# Recognizing a Cupin Domain with an Antibody Fv

A glutamate sits in a loop of the target, an (S)-ureidoglycine aminohydrolase cupin domain-containing protein from Alphaproteobacteria. It shares the site with small nonpolar residues, prolines, a tryptophan and other charged side chains. All structures and outcomes here are computed, with no experimental confirmation.

Target: MTTIYSNVKDDAGRIKAAVAENGAQSYRRMVWEDQGNSDTAVKAAVWIAEPGVYPYPARALEETFVVMEGEADCRIGEGEKRRIGPGTIVVVPKGATAWLEVLTSFRKFAMVVPKP

Starting antibody Fv: VH: EVQLQQSGPELVQPGASVKISCKTSGYDFTDLYIHWVKQSHGKSLEWIGGIYAGTGDTSYKQSFKDKATLTVDKSSSTAYMELNSLTSEDSAVYYCATFNFRYWGQGTLVTVSA VL: DILLTQSPAILSVSPGERVSFSCRASQSINDFLHWFQQRINGSPRLLIEYASSLESGIPSRFSGSGSGTDFTLTINSVESEDIADYYCQQIDELPWTFGSGTKLEIK

In silico complex, binder last:
Amino acid sequence: MTTIYSNVKDDAGRIKAAVAENGAQSYRRMVWEDQGNSDTAVKAAVWIAEPGVYPYPARALEETFVVMEGEADCRIGEGEKRRIGPGTIVVVPKGATAWLEVLTSFRKFAMVVPKP
Amino acid sequence: EVQLQQSGPELVQPGASVKISCKTSGYDFTDLYIHWVKQSHGKSLEWIGGIYAGTGDTSYKQSFKDKATLTVDKSSSTAYMELNSLTSEDSAVYYCATFNFRYWGQGTLVTVSA
Amino acid sequence: DILLTQSPAILSVSPGERVSFSCRASQSINDFLHWFQQRINGSPRLLIEYASSLESGIPSRFSGSGSGTDFTLTINSVESEDIADYYCQQIDELPWTFGSGTKLEIK
Repeated sequence: MTTIYSNVKDDAGRIKAAVAENGAQSYRRMVWEDQGNSDTAVKAAVWIAEPGVYPYPARALEETFVVMEGEADCRIGEGEKRRIGPGTIVVVPKGATAWLEVLTSFRKFAMVVPKP
Repeated sequence: EVQLQQSGPELVQPGASVKISCKTSGYDFTDLYIHWVKQSHGKSLEWIGGIYAGTGDTSYKQSFKDKATLTVDKSSSTAYMELNSLTSEDSAVYYCATFNFRYWGQGTLVTVSA
Repeated sequence: DILLTQSPAILSVSPGERVSFSCRASQSINDFLHWFQQRINGSPRLLIEYASSLESGIPSRFSGSGSGTDFTLTINSVESEDIADYYCQQIDELPWTFGSGTKLEIK
């Protein structure tokens, strides 16, 4: 049994993540990843991004995230574009594309929980 | 989903300019970042630059800053690339691409002849 | 600028054989590498994103592996429709750059 304490604002150990289409940088800090079979592993991470355009292909697994800092415009699949900010929770279905235009320095906490 | 339709082939004289179009459909144009790529015969693909259709903001590879000009027309959902002062080294197929290079136009052949 | 070196320039194989394409980056790009197929007279087609993630609609005989500086695209059992040029692209930092390509020939 492993207990982890992590503050969403902690940047130690972050690694480079997707680069925006305009060249802006993003980072991911892994908070938790279950050991063992990856098909059933829970993953949790903080994503930190500079302003930019971040398109994502159809998601392999459902992802839930909450915005902790900053603002972005968000489109999931062919849905309506929505402004998201601190406290907004977004559930991205398996198979949906995601599109983010990050407008300010941005931080989200995200979880992927595989379903049986 | 996103479709990119480019203008047809161009045969031009050295020293002239050419303007290539890339009309988009199947997605909100103002959300697209449009990349432009050059492919010379017998050579690899070379990124020229890109433009965010929502703001008109551009980025260029340094070697193309004085050669290419990228613009957009939101009312027609069309991106443009203008190439100036053409030489034989500019003869190539030019592509537009978007959504992180997931969707590509069919290419536009530019031939610069003496 | 990040240089991508692809080898060999030409691969010549028989139908049903396993083939691998190599791409080496001039600096670590983690897994920020894409693979494209380009058939004669066609546009580039995205096969693999982020070194190993197969694009939707691409046959499962295609796979990608590697991280850092050394990357491999593999076709487990080559089919005649796989005749094409194959390019790697880095998406780690501007300017975006492509490898010189590897041509796949059958027989």

The prefixes H: and L: mark the binder's heavy and light chains, each numbered sequentially; unprefixed residues belong to the target. At the start, the loop glutamate, Glu21, hydrogen-bonds to H:His35. Each design is made from, and compared with, the best so far, called the baseline.

## The heavy-chain face

In design 1, introducing H:Asp31Asn, H:Tyr33Gly and H:Tyr52Phe is predicted to lower binding sharply. In the baseline, H:Asp31 forms salt bridges with Arg75 and Lys81, H:Tyr33 lies against Glu21 and Asn22, and H:Tyr52 hydrogen-bonds to Glu101. Losing a charge, a ring and a hydroxyl could undo these interactions, but the variant cannot be placed reliably.

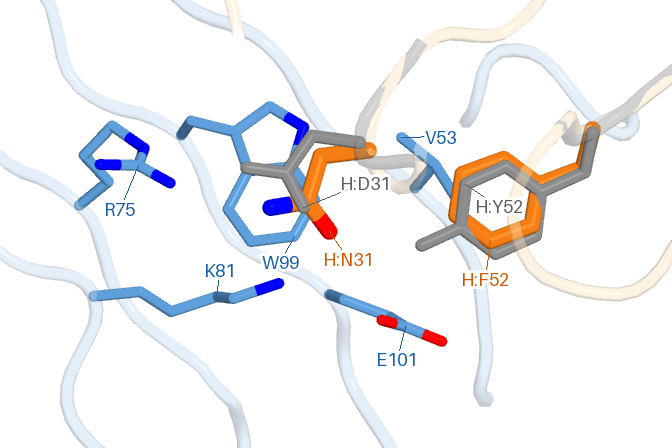
H:Asp31Asn and H:Tyr52Phe are overlaid on the baseline pose near Arg75, Lys81 and Glu101, with old side chains gray, new ones orange and target residues blue. Each close-up shows one of several predicted models, with close polar atoms joined by dashes; the description keeps to bonds found in a majority of the models.

Design 2, the H:Tyr33Phe, H:Arg102Lys and L:Leu94Ile variant, is modelled to engage the target far less strongly than the baseline. The phenylalanine still meets Glu21 and Asn22, and the isoleucine still meets Gly23, but the lysine loses arginine's contact with Pro57. These modest differences do not explain so large a drop.

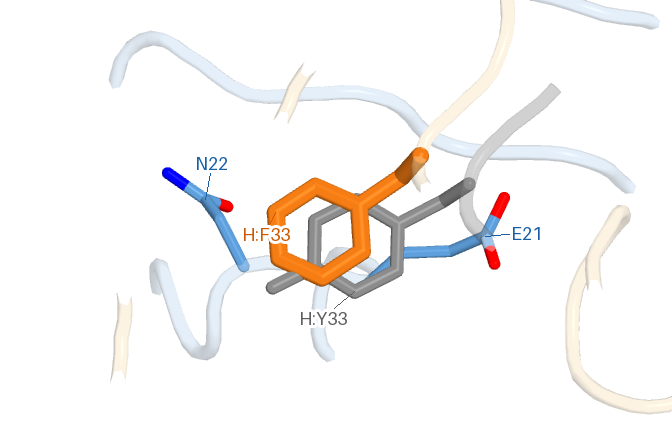
H:Tyr33Phe is shown beside Glu21 and Asn22.

## The Lys16 strand and the surface around Pro55

In design 3, the predicted effect of L:Asn30Asp and L:Phe32Leu on binding is favorable. Within CDR-L1, leucine contacts Lys16 and Val19 where phenylalanine contacted Lys16 and Ala17, while residue L:30 only grazes Lys16 in either form. Hydrogen bonds appear between the H:Phe99 backbone and Glu21, and between H:Asn100 and the Val19 backbone. The smaller side chain may let the strand settle closer, and the acid may complement Lys16. Both mutations enter the baseline.

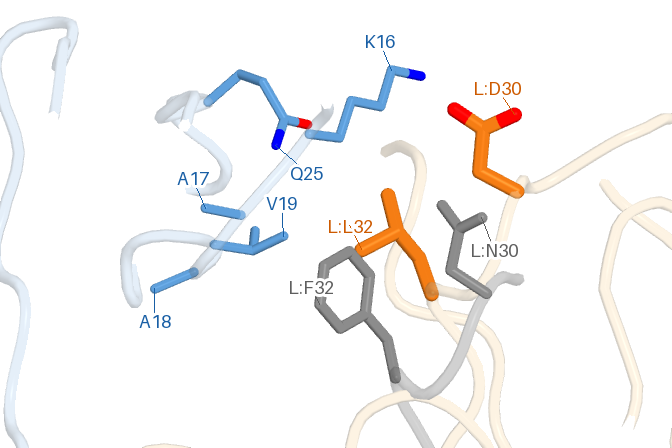
L:Phe32Leu and L:Asn30Asp appear alongside Lys16, Ala17, Ala18 and Val19.

With H:Phe99Leu, L:Asp31Asn and L:Ile91Val, design 4 is expected to bind more tightly. In CDR-H3, H:Leu99 gives up Tyr56 but keeps Pro55 and the backbone bond to Glu21, while H:Arg102 gains a hydrogen bond to the Pro55 backbone. As before, residue L:31 skims Lys16 and L:91 rests on Val19. Reduced bulk may ease the fit, though no single mutation can be credited. All three are carried forward.

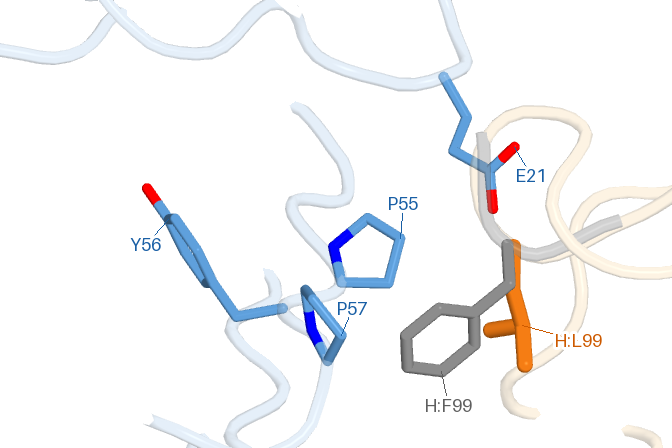
H:Phe99Leu is shown with Glu21, Pro55 and Tyr56.

In design 5, introducing H:Tyr52Leu and L:Leu32Phe is predicted to lower binding. H:Leu52 keeps the CDR-H2 contact with Val53 but has no hydroxyl to offer Glu101. The restored L:Phe32 regains Ala17, while the hydrogen bonds from H:Asn100 to Val19 and from H:Arg102 to Pro55 disappear. Either mutation could be responsible, and neither is kept.

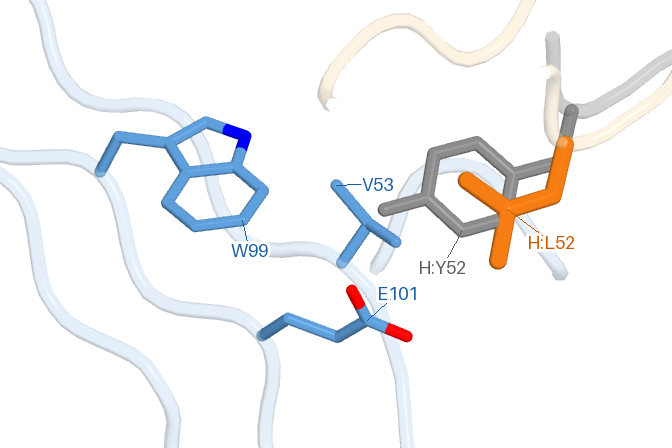
H:Tyr52Leu appears near Val53, Trp99 and Glu101.

Design 6, the H:Asp28Thr and H:Leu99Phe variant, is modelled to engage the target about as strongly as the baseline. Threonine reduces a salt bridge with Arg75 to simple packing, and H:Arg102 loses its bond to Pro55. Phenylalanine recovers Tyr56 and L:Asp30 pairs with Lys16, perhaps in compensation. The baseline stands.

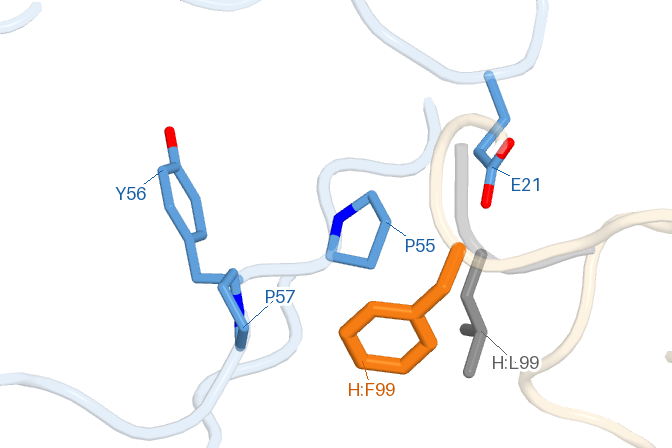
H:Leu99Phe is drawn beside Glu21, Pro55 and Tyr56.

In design 7, the predicted effect of H:Thr98Pro and L:Leu32Ile on binding is detrimental. Proline loses threonine's faint contact with Glu21, and residue L:32 shifts from Lys16 to Val19. Val19 in turn loses its packing with L:Val91 and its bond to H:Asn100. A constrained backbone or a beta-branched side chain may disturb the fit, and both mutations are dropped.

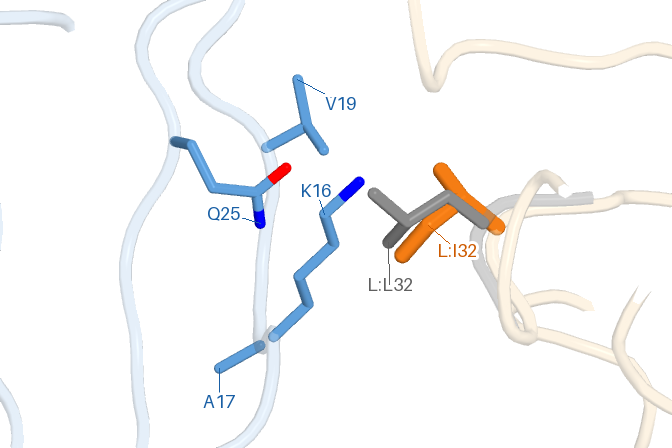
L:Leu32Ile is shown among Lys16, Ala17, Val19 and Gln25.

## Around Trp99 and across the site

With H:Asp31Asn and L:Tyr50Arg, design 8 is expected to bind much less tightly. A neutral amide cannot reproduce the aspartate's salt bridges to Arg75 and Lys81. Arginine replaces a CDR-L2 tyrosine that covers Ala18 and Val19 and hydrogen-bonds to the Val19 backbone. Both losses are plausible causes, although the variant's position on the target is uncertain.

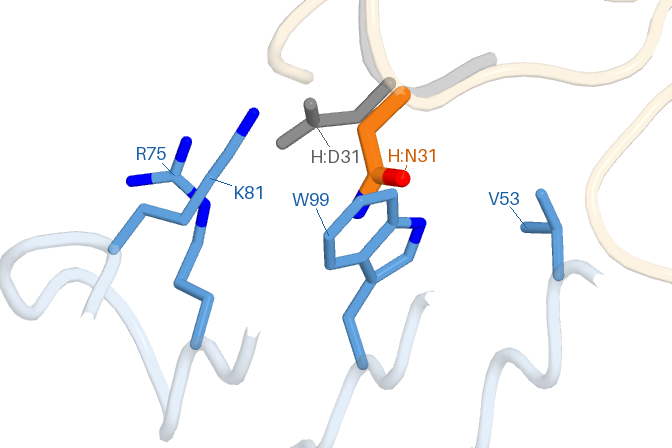
H:Asp31Asn is superimposed on the baseline pose beside Arg75, Lys81 and Trp99.

In design 9, introducing H:Leu32Tyr, L:Asp30Asn and L:Leu32Phe is predicted to weaken binding greatly. H:Tyr32 reaches Trp99 from a position that had no stable contact. However, L:Asn30 only brushes Lys16, L:Phe32 leaves it for Ala17 and Ala18, and H:Leu99 loses Glu21 and Pro55. The added rings may push the binder out of register.

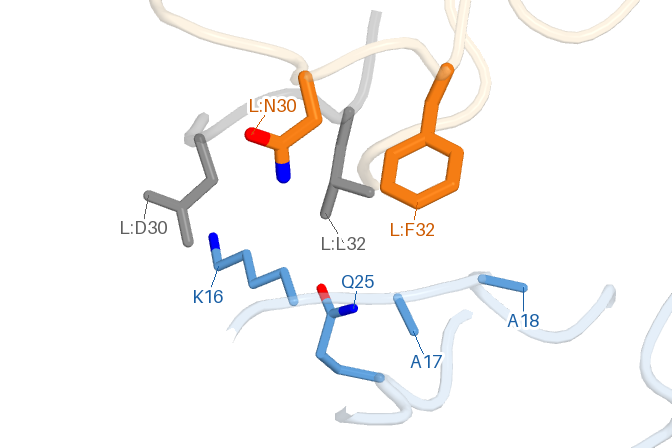
L:Leu32Phe and L:Asp30Asn appear with Lys16, Ala17 and Ala18.

Design 10, the H:Tyr52Trp and H:Asn100Arg variant, is modelled to engage the target far more weakly than the baseline. Tryptophan still covers Val53 and Glu101 but loses the hydrogen bond to the latter. Arginine bonds to the backbone of Pro55 instead of Val19, and H:Arg102 loses its own bond to Pro55, suggesting that the arginines compete.

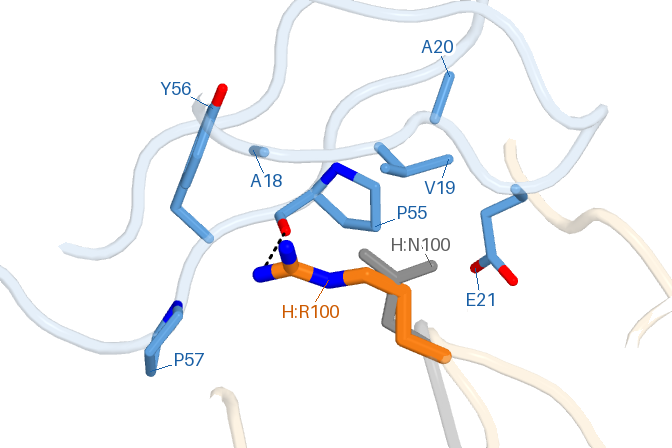
H:Asn100Arg is shown with Val19, Glu21 and Pro55.

In design 11, the predicted effect of H:Leu99Phe and L:Asp92Asn on binding is roughly neutral. Phenylalanine again adds Tyr56, and the CDR-L3 salt bridge to Lys16 becomes a hydrogen bond. L:Asp30 takes up the charge pairing, so Lys16 may be satisfied by either acid. The baseline remains design 4.

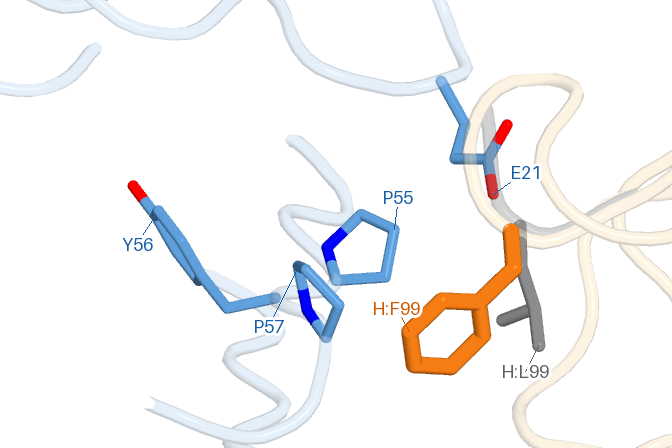
H:Leu99Phe appears next to Pro55, Tyr56 and Pro57.

## The Glu21 loop and the adjoining strand

With H:Tyr33Arg, L:Leu32Ser and L:Leu94Asn, design 12 is expected to bind far less tightly. The original side chains lie against Glu21 and Asn22, Lys16, and Gly23, respectively. Their more polar replacements probably sacrifice packing, whatever attraction arginine has for Glu21, but no dependable complex emerges to show this.

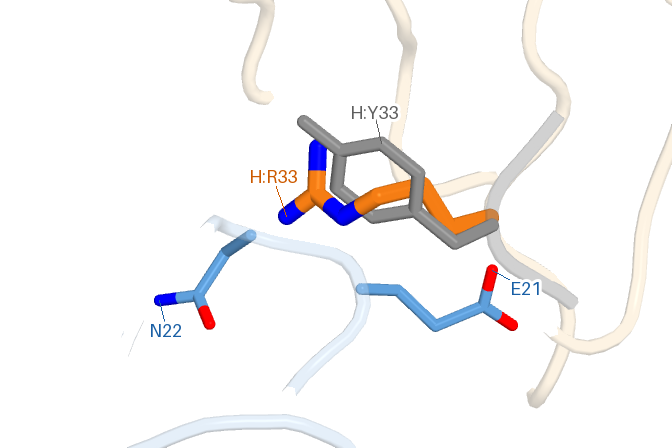
H:Tyr33Arg is overlaid on the baseline pose near Glu21 and Asn22.

In design 13, introducing H:Asp31Val and L:Tyr50Trp is predicted to lower binding steeply. Valine retains the packing and backbone bond with Trp99 but forfeits the salt bridges to Arg75 and Lys81. Tryptophan leaves Ala18 and Val19 for Tyr56, losing tyrosine's hydrogen bond. Nonpolar contact appears to be a poor substitute for these polar interactions.

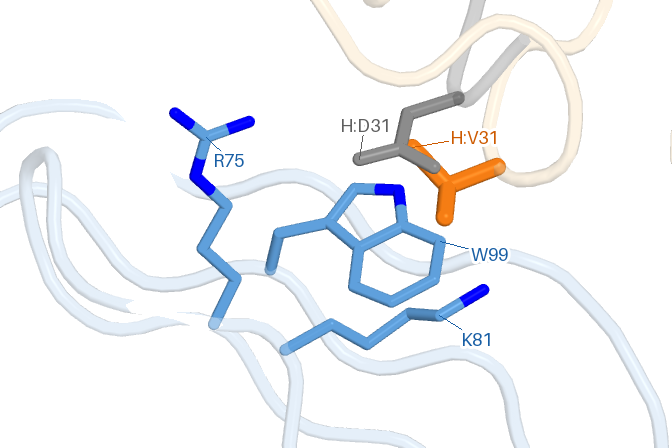
H:Asp31Val is drawn with Arg75, Lys81 and Trp99.

Design 14, the H:Asn100Leu and L:Val91Thr variant, is modelled to engage the target more strongly than the baseline. Leucine trades asparagine's hydrogen bond to the Val19 backbone for packing against that residue, while keeping Glu21 and Pro55. L:Thr91 stays on Val19, and L:Trp96 moves from Val19 to Glu21. A surface of valine and proline plausibly suits an aliphatic partner. Both mutations join the baseline.

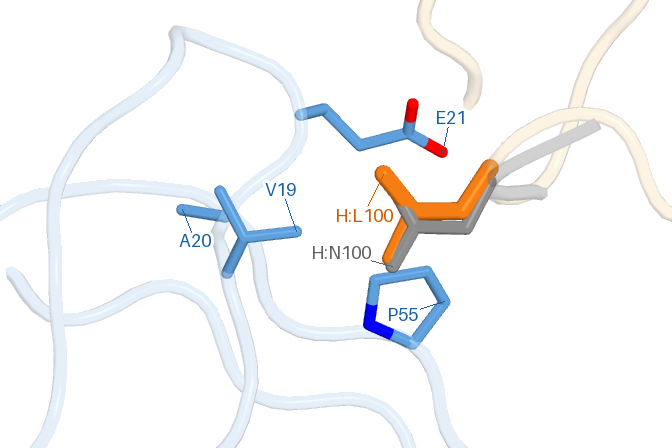
H:Asn100Leu is shown among Val19, Ala20, Glu21 and Pro55.

In design 15, the predicted effect of H:Leu99Phe and H:Leu100Asn on binding is detrimental. Phenylalanine regains Tyr56, asparagine exchanges packing on Val19 for the earlier hydrogen bond, and L:Leu94 loses Gly23. Since designs 6 and 11 tolerate H:Leu99Phe, losing H:Leu100 is the likelier cause, though it is never tested alone.

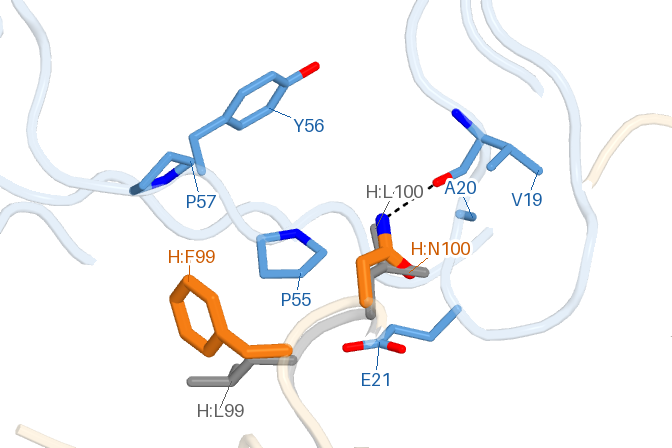
H:Leu100Asn and H:Leu99Phe appear with Val19, Glu21, Pro55 and Tyr56.

## The whole interface

Design 14 is the best overall, with a confidently modelled interface and far better predicted binding than the start. It carries H:Phe99Leu, H:Asn100Leu, L:Asn30Asp, L:Asp31Asn, L:Phe32Leu and L:Ile91Thr.

Final sequence: VH: EVQLQQSGPELVQPGASVKISCKTSGYDFTDLYIHWVKQSHGKSLEWIGGIYAGTGDTSYKQSFKDKATLTVDKSSSTAYMELNSLTSEDSAVYYCATLLFRYWGQGTLVTVSA VL: DILLTQSPAILSVSPGERVSFSCRASQSIDNLLHWFQQRINGSPRLLIEYASSLESGIPSRFSGSGSGTDFTLTINSVESEDIADYYCQQTDELPWTFGSGTKLEIK

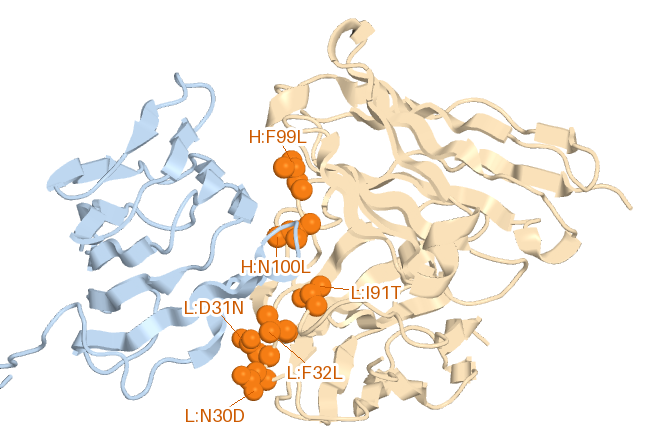
The final complex shows the target in pale blue, the binder in pale orange and the side chains that differ from the start as orange spheres.

Because the mutations come in groups, preferences at single positions are inferences. Along Lys16, Val19 and Pro55, the predictions favor moderately sized side chains: leucine at H:100 and L:32, threonine or valine at L:91, and leucine at H:99, where phenylalanine is also tolerated. Glu21 is held by H:His35 and the CDR-H3 backbone, with H:Tyr33 and L:Trp96 packed against it.

They also favor acids facing the basic residues: H:Asp31 for Arg75 and Lys81, and an aspartate at L:92 or L:30 for Lys16. The charge at H:28 seems more dispensable. Tyrosines at H:52 and L:50 and arginine at H:102 each combine packing with a hydrogen bond, and every design that replaces one fares worse. The predictions likewise argue against neutralizing H:31, restoring a ring at L:32, placing arginine at H:100, or exchanging the packing residues around the Glu21 loop for tiny or strongly polar ones.